# Editing a nanobody against a Rhizobium DUF6894 protein

The target, a DUF6894 domain-containing protein from Rhizobium (possibly one domain of it): MVMTRFYFHIRHGDQVERDLEGIEFPSVQAAEQEALKAAREMVAELVMQGQRIQDKIFEIDDEDGNRVLAVPFLSTVID

The starting nanobody: QVQLQESGGGLVQAGGSLRLSCAASGNIASIFGFGWYRQAPGKEREFVAAIYSGGATSYADSVKGRFTISRDNAKNTVYLQMNSLKPEDTAVYYCASPSGKYWGQGTQVTVSS

Predicted starting complex, target first:
């Protein structure tokens, strides 16, 4: 199984918090599942703290810097 | 506004084990996860392990199979279980966010022969 490293950058407006290390996954689909789980966990923590859900987006790049996914945090609360 | 505090470092014989802890406080909802880094004297800081908010983990090749990262969400604490320690694991170990934005002050691990 070939593993590819993906970088989970977080955009909030004009600001991007870069993921310096990345995570290896066997596929883009596996990286997407991690992004969805992480967004749900982070949104849940905001709710537990009584904070507003921020309009943040995971912008996921591969090792070559190609954007392969974007997962808005708000998409985890619409379904 | 996240504070990270490491503990659990110390002196251990080669082949031994230590467990490091990183307690997180403040606006922890703003970070994607936790990582461990280390810096030996005269060397660059290097990545050791990370655990992300979705549960995925990542390890440096030099520690795979020997170190295990885990987290206790109820305590906002991340652990690094270090087994089969070698003298080359001697370093100051830092807890940090994956973005490098938040860092702890470090805990010394010394592995003697």
């Amino acid at each position: 199984m070939v593993m590819t490293r993906f970088y989970f950058h977080i955009r909030h407006g004009d600001q991007v918090e870069r993921d310096l290390e990345g995570i290896e996954f066997p596929s883009v689909q596996a990286a997407e599942q991690e992004a969805l789980k992480a967004a749900r966990e982070m949104v849940a923590e905001l709710v537990m703290q009584g904070q507003r859900i921020q309009d943040k987006i995971f912008e996921i790049d591969d090792e070559d810097g190609n954007r392969v996914l974007a997962v808005p945090f708000l998409s985890t609360v619409i379904d | 506004q996240v504070q990270l505090q490491e503990s659990g470092g110390g002196l251990v014989q080669a082949g031994g084990s230590l467990r490091l802890s990183c307690a997180a406080s403040g606006n922890i909802a703003s970070i994607f996860g936790f990582g461990w880094y280390r810096q030996a004297p005269g060397k660059e800081r290097e990545f050791v392990a990370a655990i992300y908010s979705g549960g995925a983990t990542s390890y440096a090749d030099s520690v795979k199979g020997r170190f295990t990262i885990s987290r206790d969400n109820a305590k906002n604490t991340v652990y690094l279980q270090m087994n089969s320690l070698k003298p080359e694991d001697t370093a100051v170990y830092y807890c940090a966010s994956p973005s490098g934005k938040y860092w702890g002050q470090g805990t010394q691990v010394t592995v003697s022969s």

The site combines a helical face, neighboring strands and a loop. The binder's CDR1 lies against the target's helical Ala38, Met42, Glu45 and Leu46, while CDR2 meets Ile23, Phe25 and Glu34. CDR3 reaches the target's Glu17 and loop residue Leu20, and the framework's Tyr37 and Phe47 contact the target's Glu21.

Numbering is sequential along each chain and follows no antibody scheme. All structures and effects on binding are computed, not measured. Each step edits the baseline, the best design so far.

## Step 1: p.Ser58Asn and p.Pro98Ser

The binder's Ser58, in CDR2, only grazes the target's Arg5 and Gly22. Pro98, in CDR3, shares a backbone hydrogen bond with the target's Leu20. The double variant is annotated as strongly affinity-enhancing in the prediction and becomes the baseline.

Asn58 hydrogen-bonds to the backbone of the target's Gly22, and Ser98 keeps the Leu20 bond. The longer amide may reach the loop better, and serine may relax CDR3, but their contributions cannot be separated.

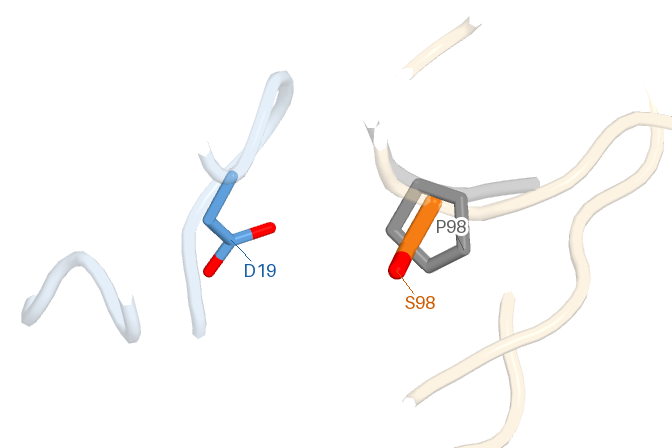
The p.Pro98Ser edit beside the target's Asp19, with the old side chain gray, the new one orange and target residues blue. These views use one predicted model apiece and draw its polar contacts as dashes; some don't hold up in repeat predictions, and the text doesn't count them.

## Step 2: p.Ser98Ala and p.Ser99Gly

In CDR3, Ser98 holds the target's Leu20 backbone, and Ser99 rests against and hydrogen-bonds to the target's Glu17. In simulations of the complex, the variant is predicted to bind far less favorably than the baseline.

Ala98 has no lasting contact, and Gly99 merely brushes the target's Arg18 and Leu20. Losing both anchors probably releases CDR3, though neither edit can be singled out.

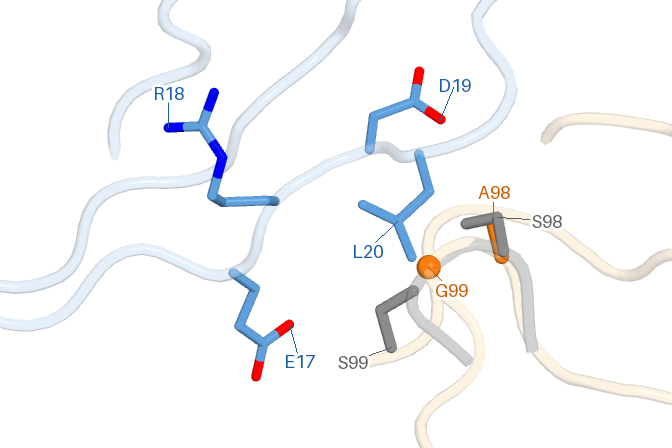
The p.Ser98Ala and p.Ser99Gly edits with the target's Glu17, Arg18, Asp19 and Leu20.

## Step 3: p.Ser98Thr

This edit adds a methyl group to Ser98, the backbone partner of the target's Leu20. The modeled complex suggests that it loosens binding.

Thr98 keeps that bond and leans on the target's Glu21, while the binder's Ser53 gains contact with the target's Met42. The contacts do not explain the loss; branching near the backbone may suit this loop poorly.

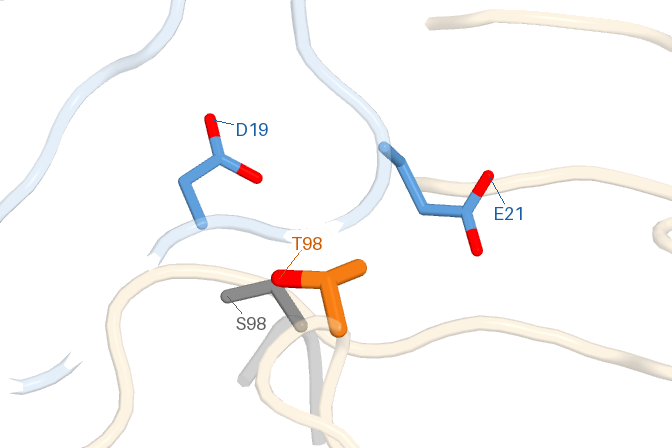
The p.Ser98Thr edit with the target's Asp19 and Glu21.

## Step 4: p.Asn58Gln and p.Ser98Lys

The binder's Asn58 and Ser98 bond to the target's backbone at Gly22 and Leu20, respectively. The binder bearing both edits is predicted to stick to the target less well than the baseline.

Gln58 only skims the target's Ile23 and Glu24. Lys98 forms a salt bridge with the target's Glu21, which loses its contact with the binder's Phe47. Both bonds to the backbone disappear, and an exposed charge pair is probably a poor replacement.

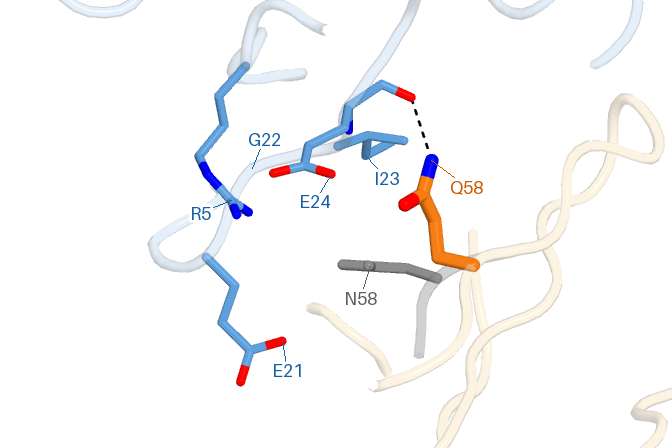
The p.Asn58Gln edit with the target's Arg5, Glu21, Gly22, Ile23 and Glu24.

## Step 5: p.Ser98Gly

This edit removes the side chain of Ser98, whose backbone pairs with the target's Leu20. Predicted affinity falls steeply relative to the baseline.

Gly98 loses the bond and hardly touches the target's Asp19 and Leu20. Glycine has the same backbone bonding groups, so its flexibility is the likely problem.

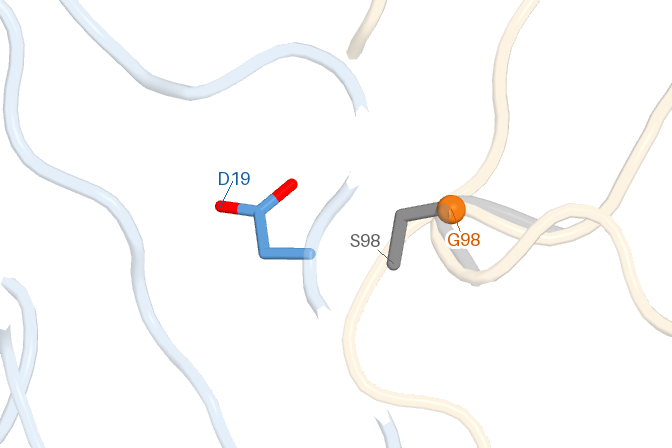
The p.Ser98Gly edit beside the target's Asp19.

## Step 6: p.Ser53Pro

Ser53, in CDR2, sits against the target's helical Ala38. The proline variant is annotated as strongly affinity-lowering in the prediction.

Pro53 also reaches the target's Glu41 and Met42. The binder's Gly54 and Ala56 lose their backbone bonds to the target's Glu34, and Gly54 bonds to Lys37 and Glu41 instead. The rigid ring seems to shift CDR2 into a poorer position along the helix.

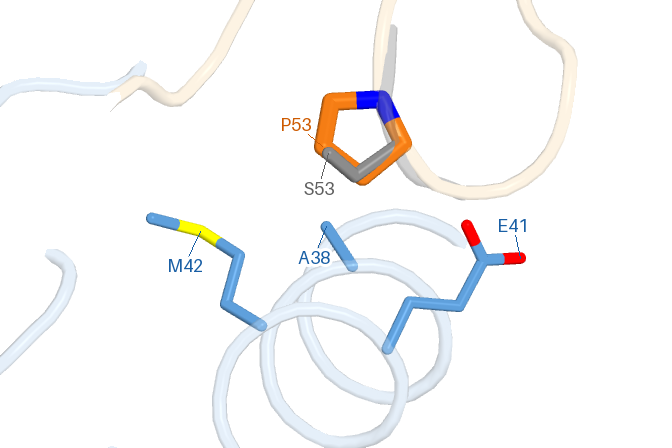
The p.Ser53Pro edit with the target's Ala38, Glu41 and Met42.

## Step 7: p.Asn58Arg

The binder's Asn58 hydrogen-bonds to the target's Gly22 backbone. In simulations, the arginine variant has much less favorable computed binding than the baseline.

Arg58 keeps that bond, adds a backbone contact and a salt bridge at the target's Glu21, and touches Glu24. It also presses against the target's Arg5, and repulsion between these positive charges may outweigh the gains.

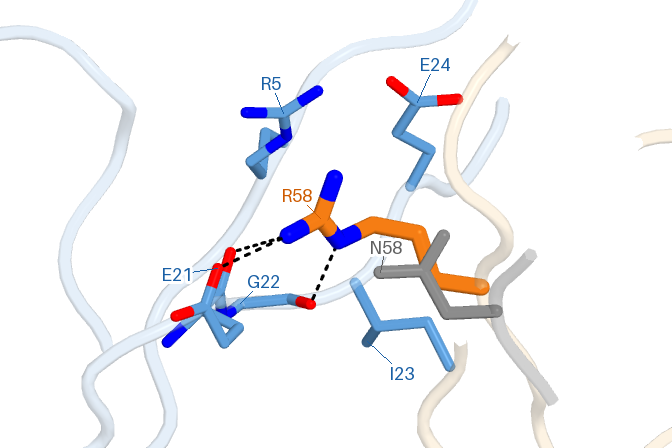
The p.Asn58Arg edit with the target's Arg5, Glu21, Gly22, Ile23 and Glu24.

## Step 8: p.Gly26His

Gly26, in CDR1, has only a glancing contact with the target's Gln49. The modeled complex suggests that histidine here greatly loosens binding.

His26 finds no steady partner, and the binder's Ala29 loses the target's Leu46. Glycine permits backbone angles that other residues resist, so the edit may reshape CDR1.

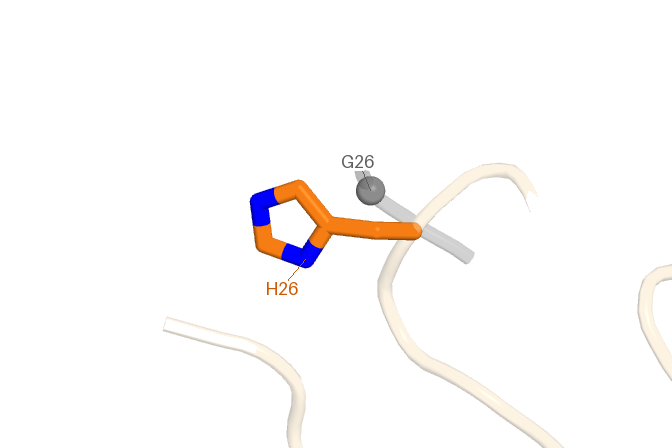
The p.Gly26His edit, with no target residue close enough to be drawn.

## Step 9: p.Asn27Gly and p.Ser53Leu

Asn27, in CDR1, brushes the target's Gln49 and Gln51, while Ser53 rests on the target's Ala38. The binder bearing these edits is expected to stick far worse than the baseline.

Gly27 makes no lasting contact, and Leu53 spreads over the target's Ala38, Glu41 and Met42. The binder's Ala29, Phe32 and Asn58 lose the target's Leu46, Met42 and Gly22, respectively. Leucine's bulk, a looser CDR1 or both could be responsible.

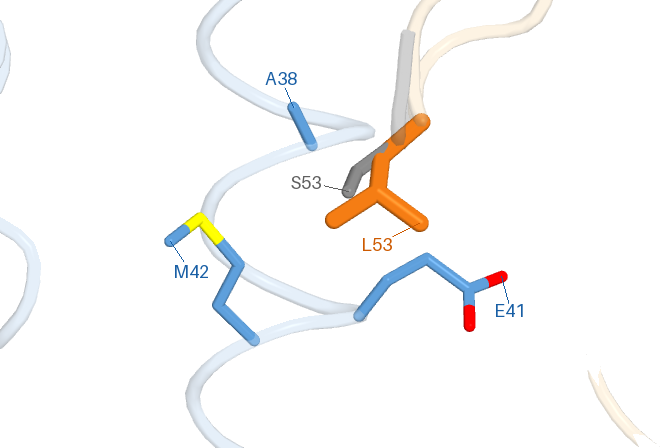
The p.Ser53Leu edit with the target's Ala38, Glu41 and Met42.

## Step 10: p.Ser53Ala and p.Ser98Pro

The binder's Ser53 touches the target's Ala38, and Ser98 bonds to the target's Leu20. With alanine at the first and the original proline at the second, computed affinity falls sharply.

Pro98 preserves the backbone bond, and Ala53 adds the target's Met42, but the binder's Ala56 loses its bond to the target's Glu34. CDR2 may have slipped, or proline may constrain CDR3 unfavorably.

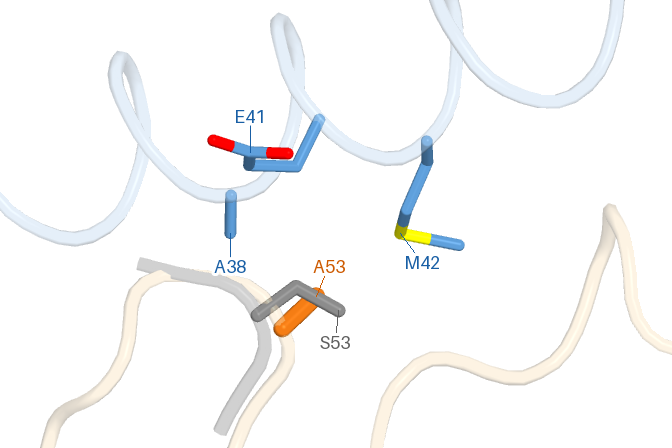
The p.Ser53Ala edit with the target's Ala38, Glu41 and Met42.

## Step 11: p.Ile31Met and p.Gly100Tyr

Ile31 in CDR1 and Gly100 in CDR3 lightly touch the target's Met42 and Leu20, respectively. The prediction annotates this variant as affinity-lowering.

Met31 remains marginal. Tyr100 covers the target's Leu20 and Glu21 and hydrogen-bonds to the latter, as does the binder's Ser98 backbone. However, the binder's Phe32 loses the target's Ile23, and Asn58 loses its bond to Gly22. The new contacts may come at the cost of the wider fit.

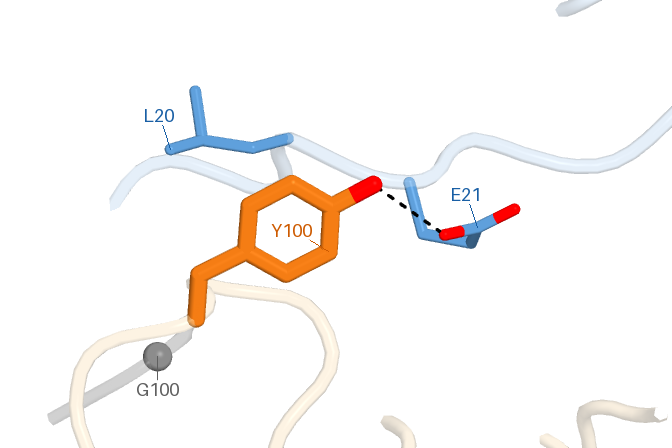
The p.Gly100Tyr edit with the target's Leu20 and Glu21.

## Step 12: p.Gly100Val

Here the binder's Gly100, just within reach of the target's Leu20, changes alone. From simulations of the complex, the variant is expected to bind far less favorably than the baseline.

It adopts no reliable pose, so its contacts cannot be read. CDR3 may depend on glycine's freedom to turn here.

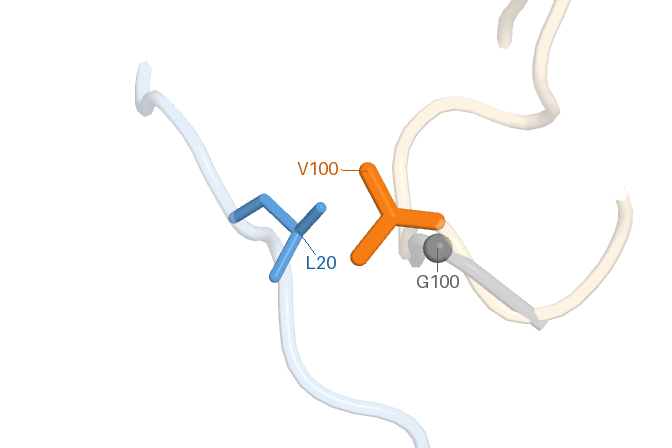
The p.Gly100Val variant laid onto the baseline's pose, beside the target's Leu20.

## Step 13: p.Gly26Ser

This edit puts a small side chain on the binder's Gly26, which grazes the target's Gln49. The modeled complex suggests much looser binding.

Ser26 makes no stable contact. The binder's Ala29 again loses the target's Leu46, and Ala56 loses its bond to Glu34. Since serine and histidine fare alike, loop shape seems a likelier cause than bulk.

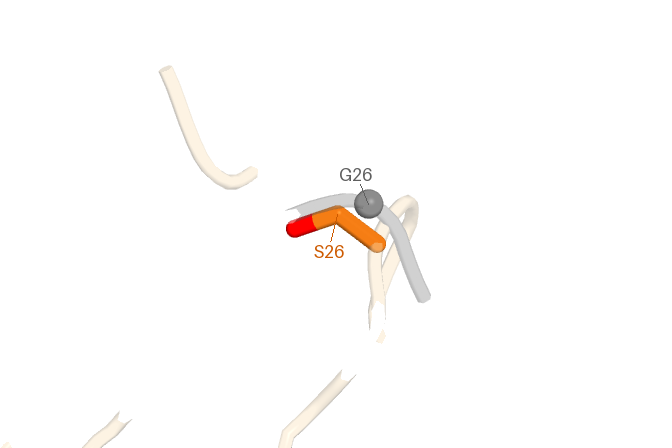
The p.Gly26Ser edit, with no target residue near enough to be drawn.

## Step 14: p.Ala29Tyr and p.Tyr52Lys

Ala29, in CDR1, nestles against the target's Glu45 and Leu46, while Tyr52, in CDR2, lies on the target's Ile23. The binder bearing both edits is predicted to stick much worse than the baseline.

Tyr29 adds a hydrogen bond to the target's Gln49, and Lys52 adds a salt bridge with Glu21. Yet the binder's Phe32 loses the target's Ile23 and Met42, and Phe47 loses Glu21. The pair appears to trade hydrophobic packing for less useful polar contacts.

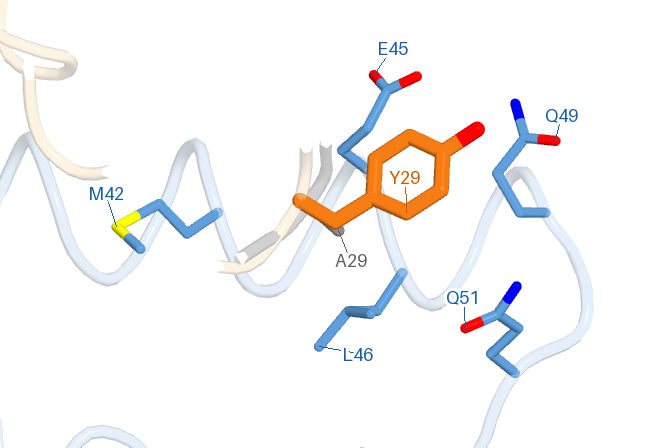
The p.Ala29Tyr edit with the target's Met42, Glu45, Leu46, Gln49 and Gln51.

## Step 15: p.Ala29Ser and p.Asn58Asp

The binder's Ala29 touches the target's Glu45 and Leu46, and Asn58 bonds to the target's Gly22. Predicted affinity for this variant falls far below the baseline.

Ser29 keeps the same neighbors. Asp58 forms a salt bridge with the target's Arg5 but sits near the like-charged Glu24 and loses the Gly22 bond. That exchange, or a hydroxyl beside leucine, could explain the drop.

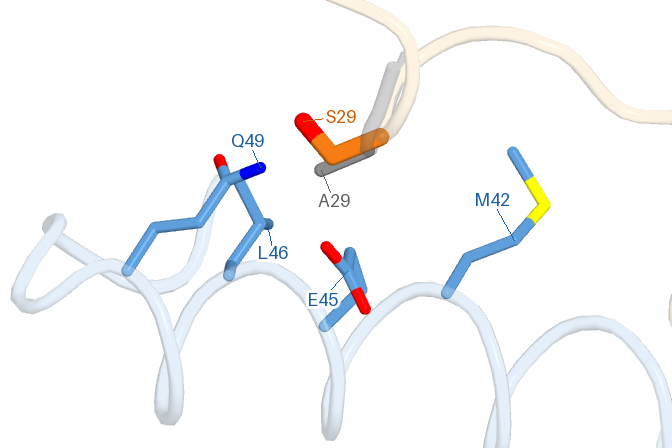
The p.Ala29Ser edit with the target's Met42, Glu45, Leu46 and Gln49.

## Step 16: p.Asn27His

The binder's Asn27 makes only faint contact with the target's Gln49 and Gln51. The histidine variant is annotated as strongly affinity-lowering in the prediction.

His27 lies against the target's Gln51 and hydrogen-bonds to it, which leaves the loss unexplained. Asparagine may help CDR1 hold its shape.

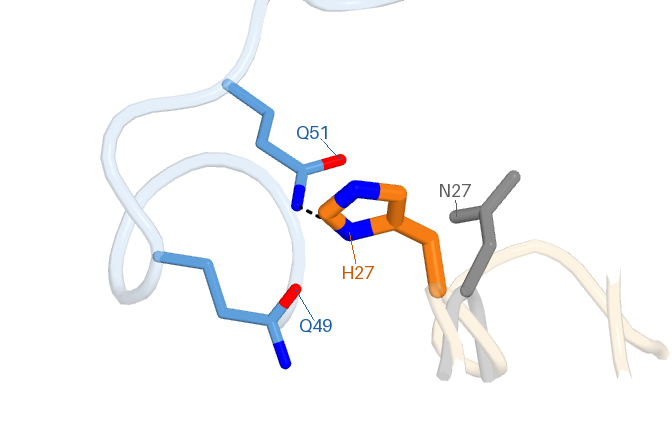
The p.Asn27His edit with the target's Gln49 and Gln51.

## Step 17: p.Phe32Leu

Phe32, in CDR1, sits among the target's Phe8, Ile23, Ala38, Met42 and Phe58. In simulations, the leucine variant is predicted to bind less favorably than the baseline.

Leu32 retains only the target's Phe58, while the binder's Tyr52 picks up the target's Phe8 and Asp19. Leucine is probably too small to span this hydrophobic pocket between helix and strands.

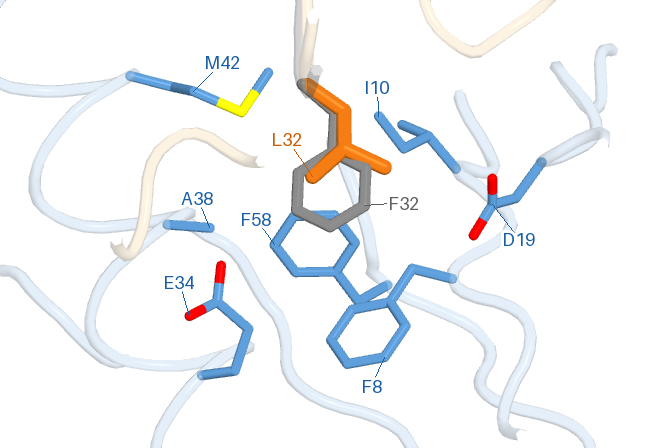
The p.Phe32Leu edit with the target's Phe8, Ile10, Asp19, Glu34, Ala38, Met42 and Phe58.

## Step 18: p.Ser98Asn

The binder's Ser98 engages the target's Leu20 through its backbone. The modeled complex suggests that asparagine here tightens binding, and the variant becomes the baseline.

Asn98 keeps the backbone bond and adds a hydrogen bond to the target's Asp19. Its amide seems long enough to reach that residue without disturbing the pairing of the loops.

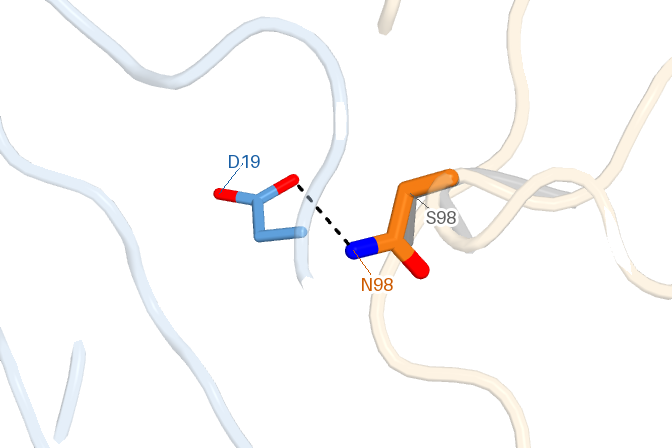
The p.Ser98Asn edit beside the target's Asp19.

## Step 19: p.Phe34Met

The binder's Phe34, in CDR1, has no steady contact with the target. The binder bearing methionine here is predicted to stick better than the baseline, and the edit is kept.

Met34 also stays clear of the target, but the binder's Ile28 gains contact with the target's Glu45. The effect is probably indirect, with the more flexible side chain letting CDR1 settle against the helix.

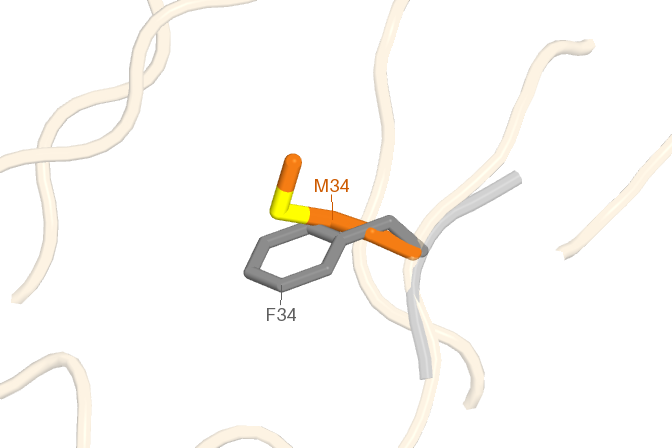
The p.Phe34Met edit, with no target residue close enough to be drawn.

## The best design

The best design carries p.Phe34Met, p.Ser58Asn and p.Pro98Asn. It is predicted to bind far better than the starting nanobody, with a confidently modeled interface.

Its sequence: QVQLQESGGGLVQAGGSLRLSCAASGNIASIFGMGWYRQAPGKEREFVAAIYSGGATNYADSVKGRFTISRDNAKNTVYLQMNSLKPEDTAVYYCASNSGKYWGQGTQVTVSS

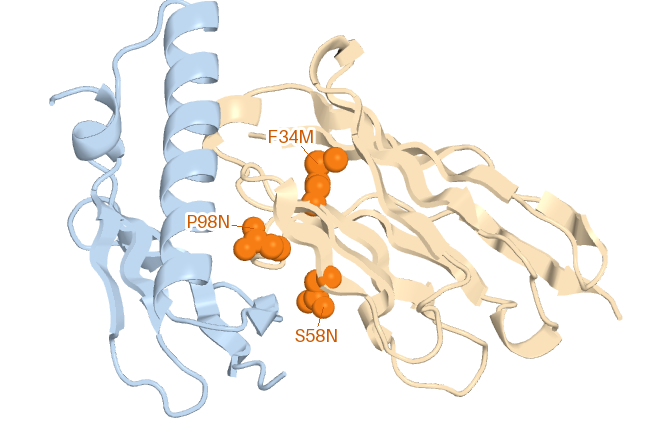
The whole final complex, with the target pale blue, the binder pale orange and side chains that differ from the start as orange spheres.

## What this target wants from a binder

The predictions favor a large aromatic residue at binder position 32 to fill the target's hydrophobic pocket. Around it, the binder's Ile28 and Ala29 meet the helix and Tyr52 covers the target's Ile23. Ser53 appears to suit CDR2, whose backbone at positions 54 to 56 bonds to the target's Glu34.

Along the target's loop, they favor compact, neutral hydrogen-bonding side chains: the binder's Asn58 for Gly22, Asn98 for Asp19 and Leu20, and Ser99 for Glu17. The framework's Tyr37 and Phe47 hold the target's Glu21. Away from close contact, the predictions prefer Gly26, Asn27, Met34 and Gly100 in the binder, probably for loop shape.

They argue against proline at binder position 53, glycine or threonine at 98, and charge at 58, where the target's Arg5 and Glu24 offer a like-charged neighbor for either sign. Every variant that adds a salt bridge is predicted to bind worse, so preserving the backbone hydrogen bonds and the filled pocket looks more useful than adding contacts.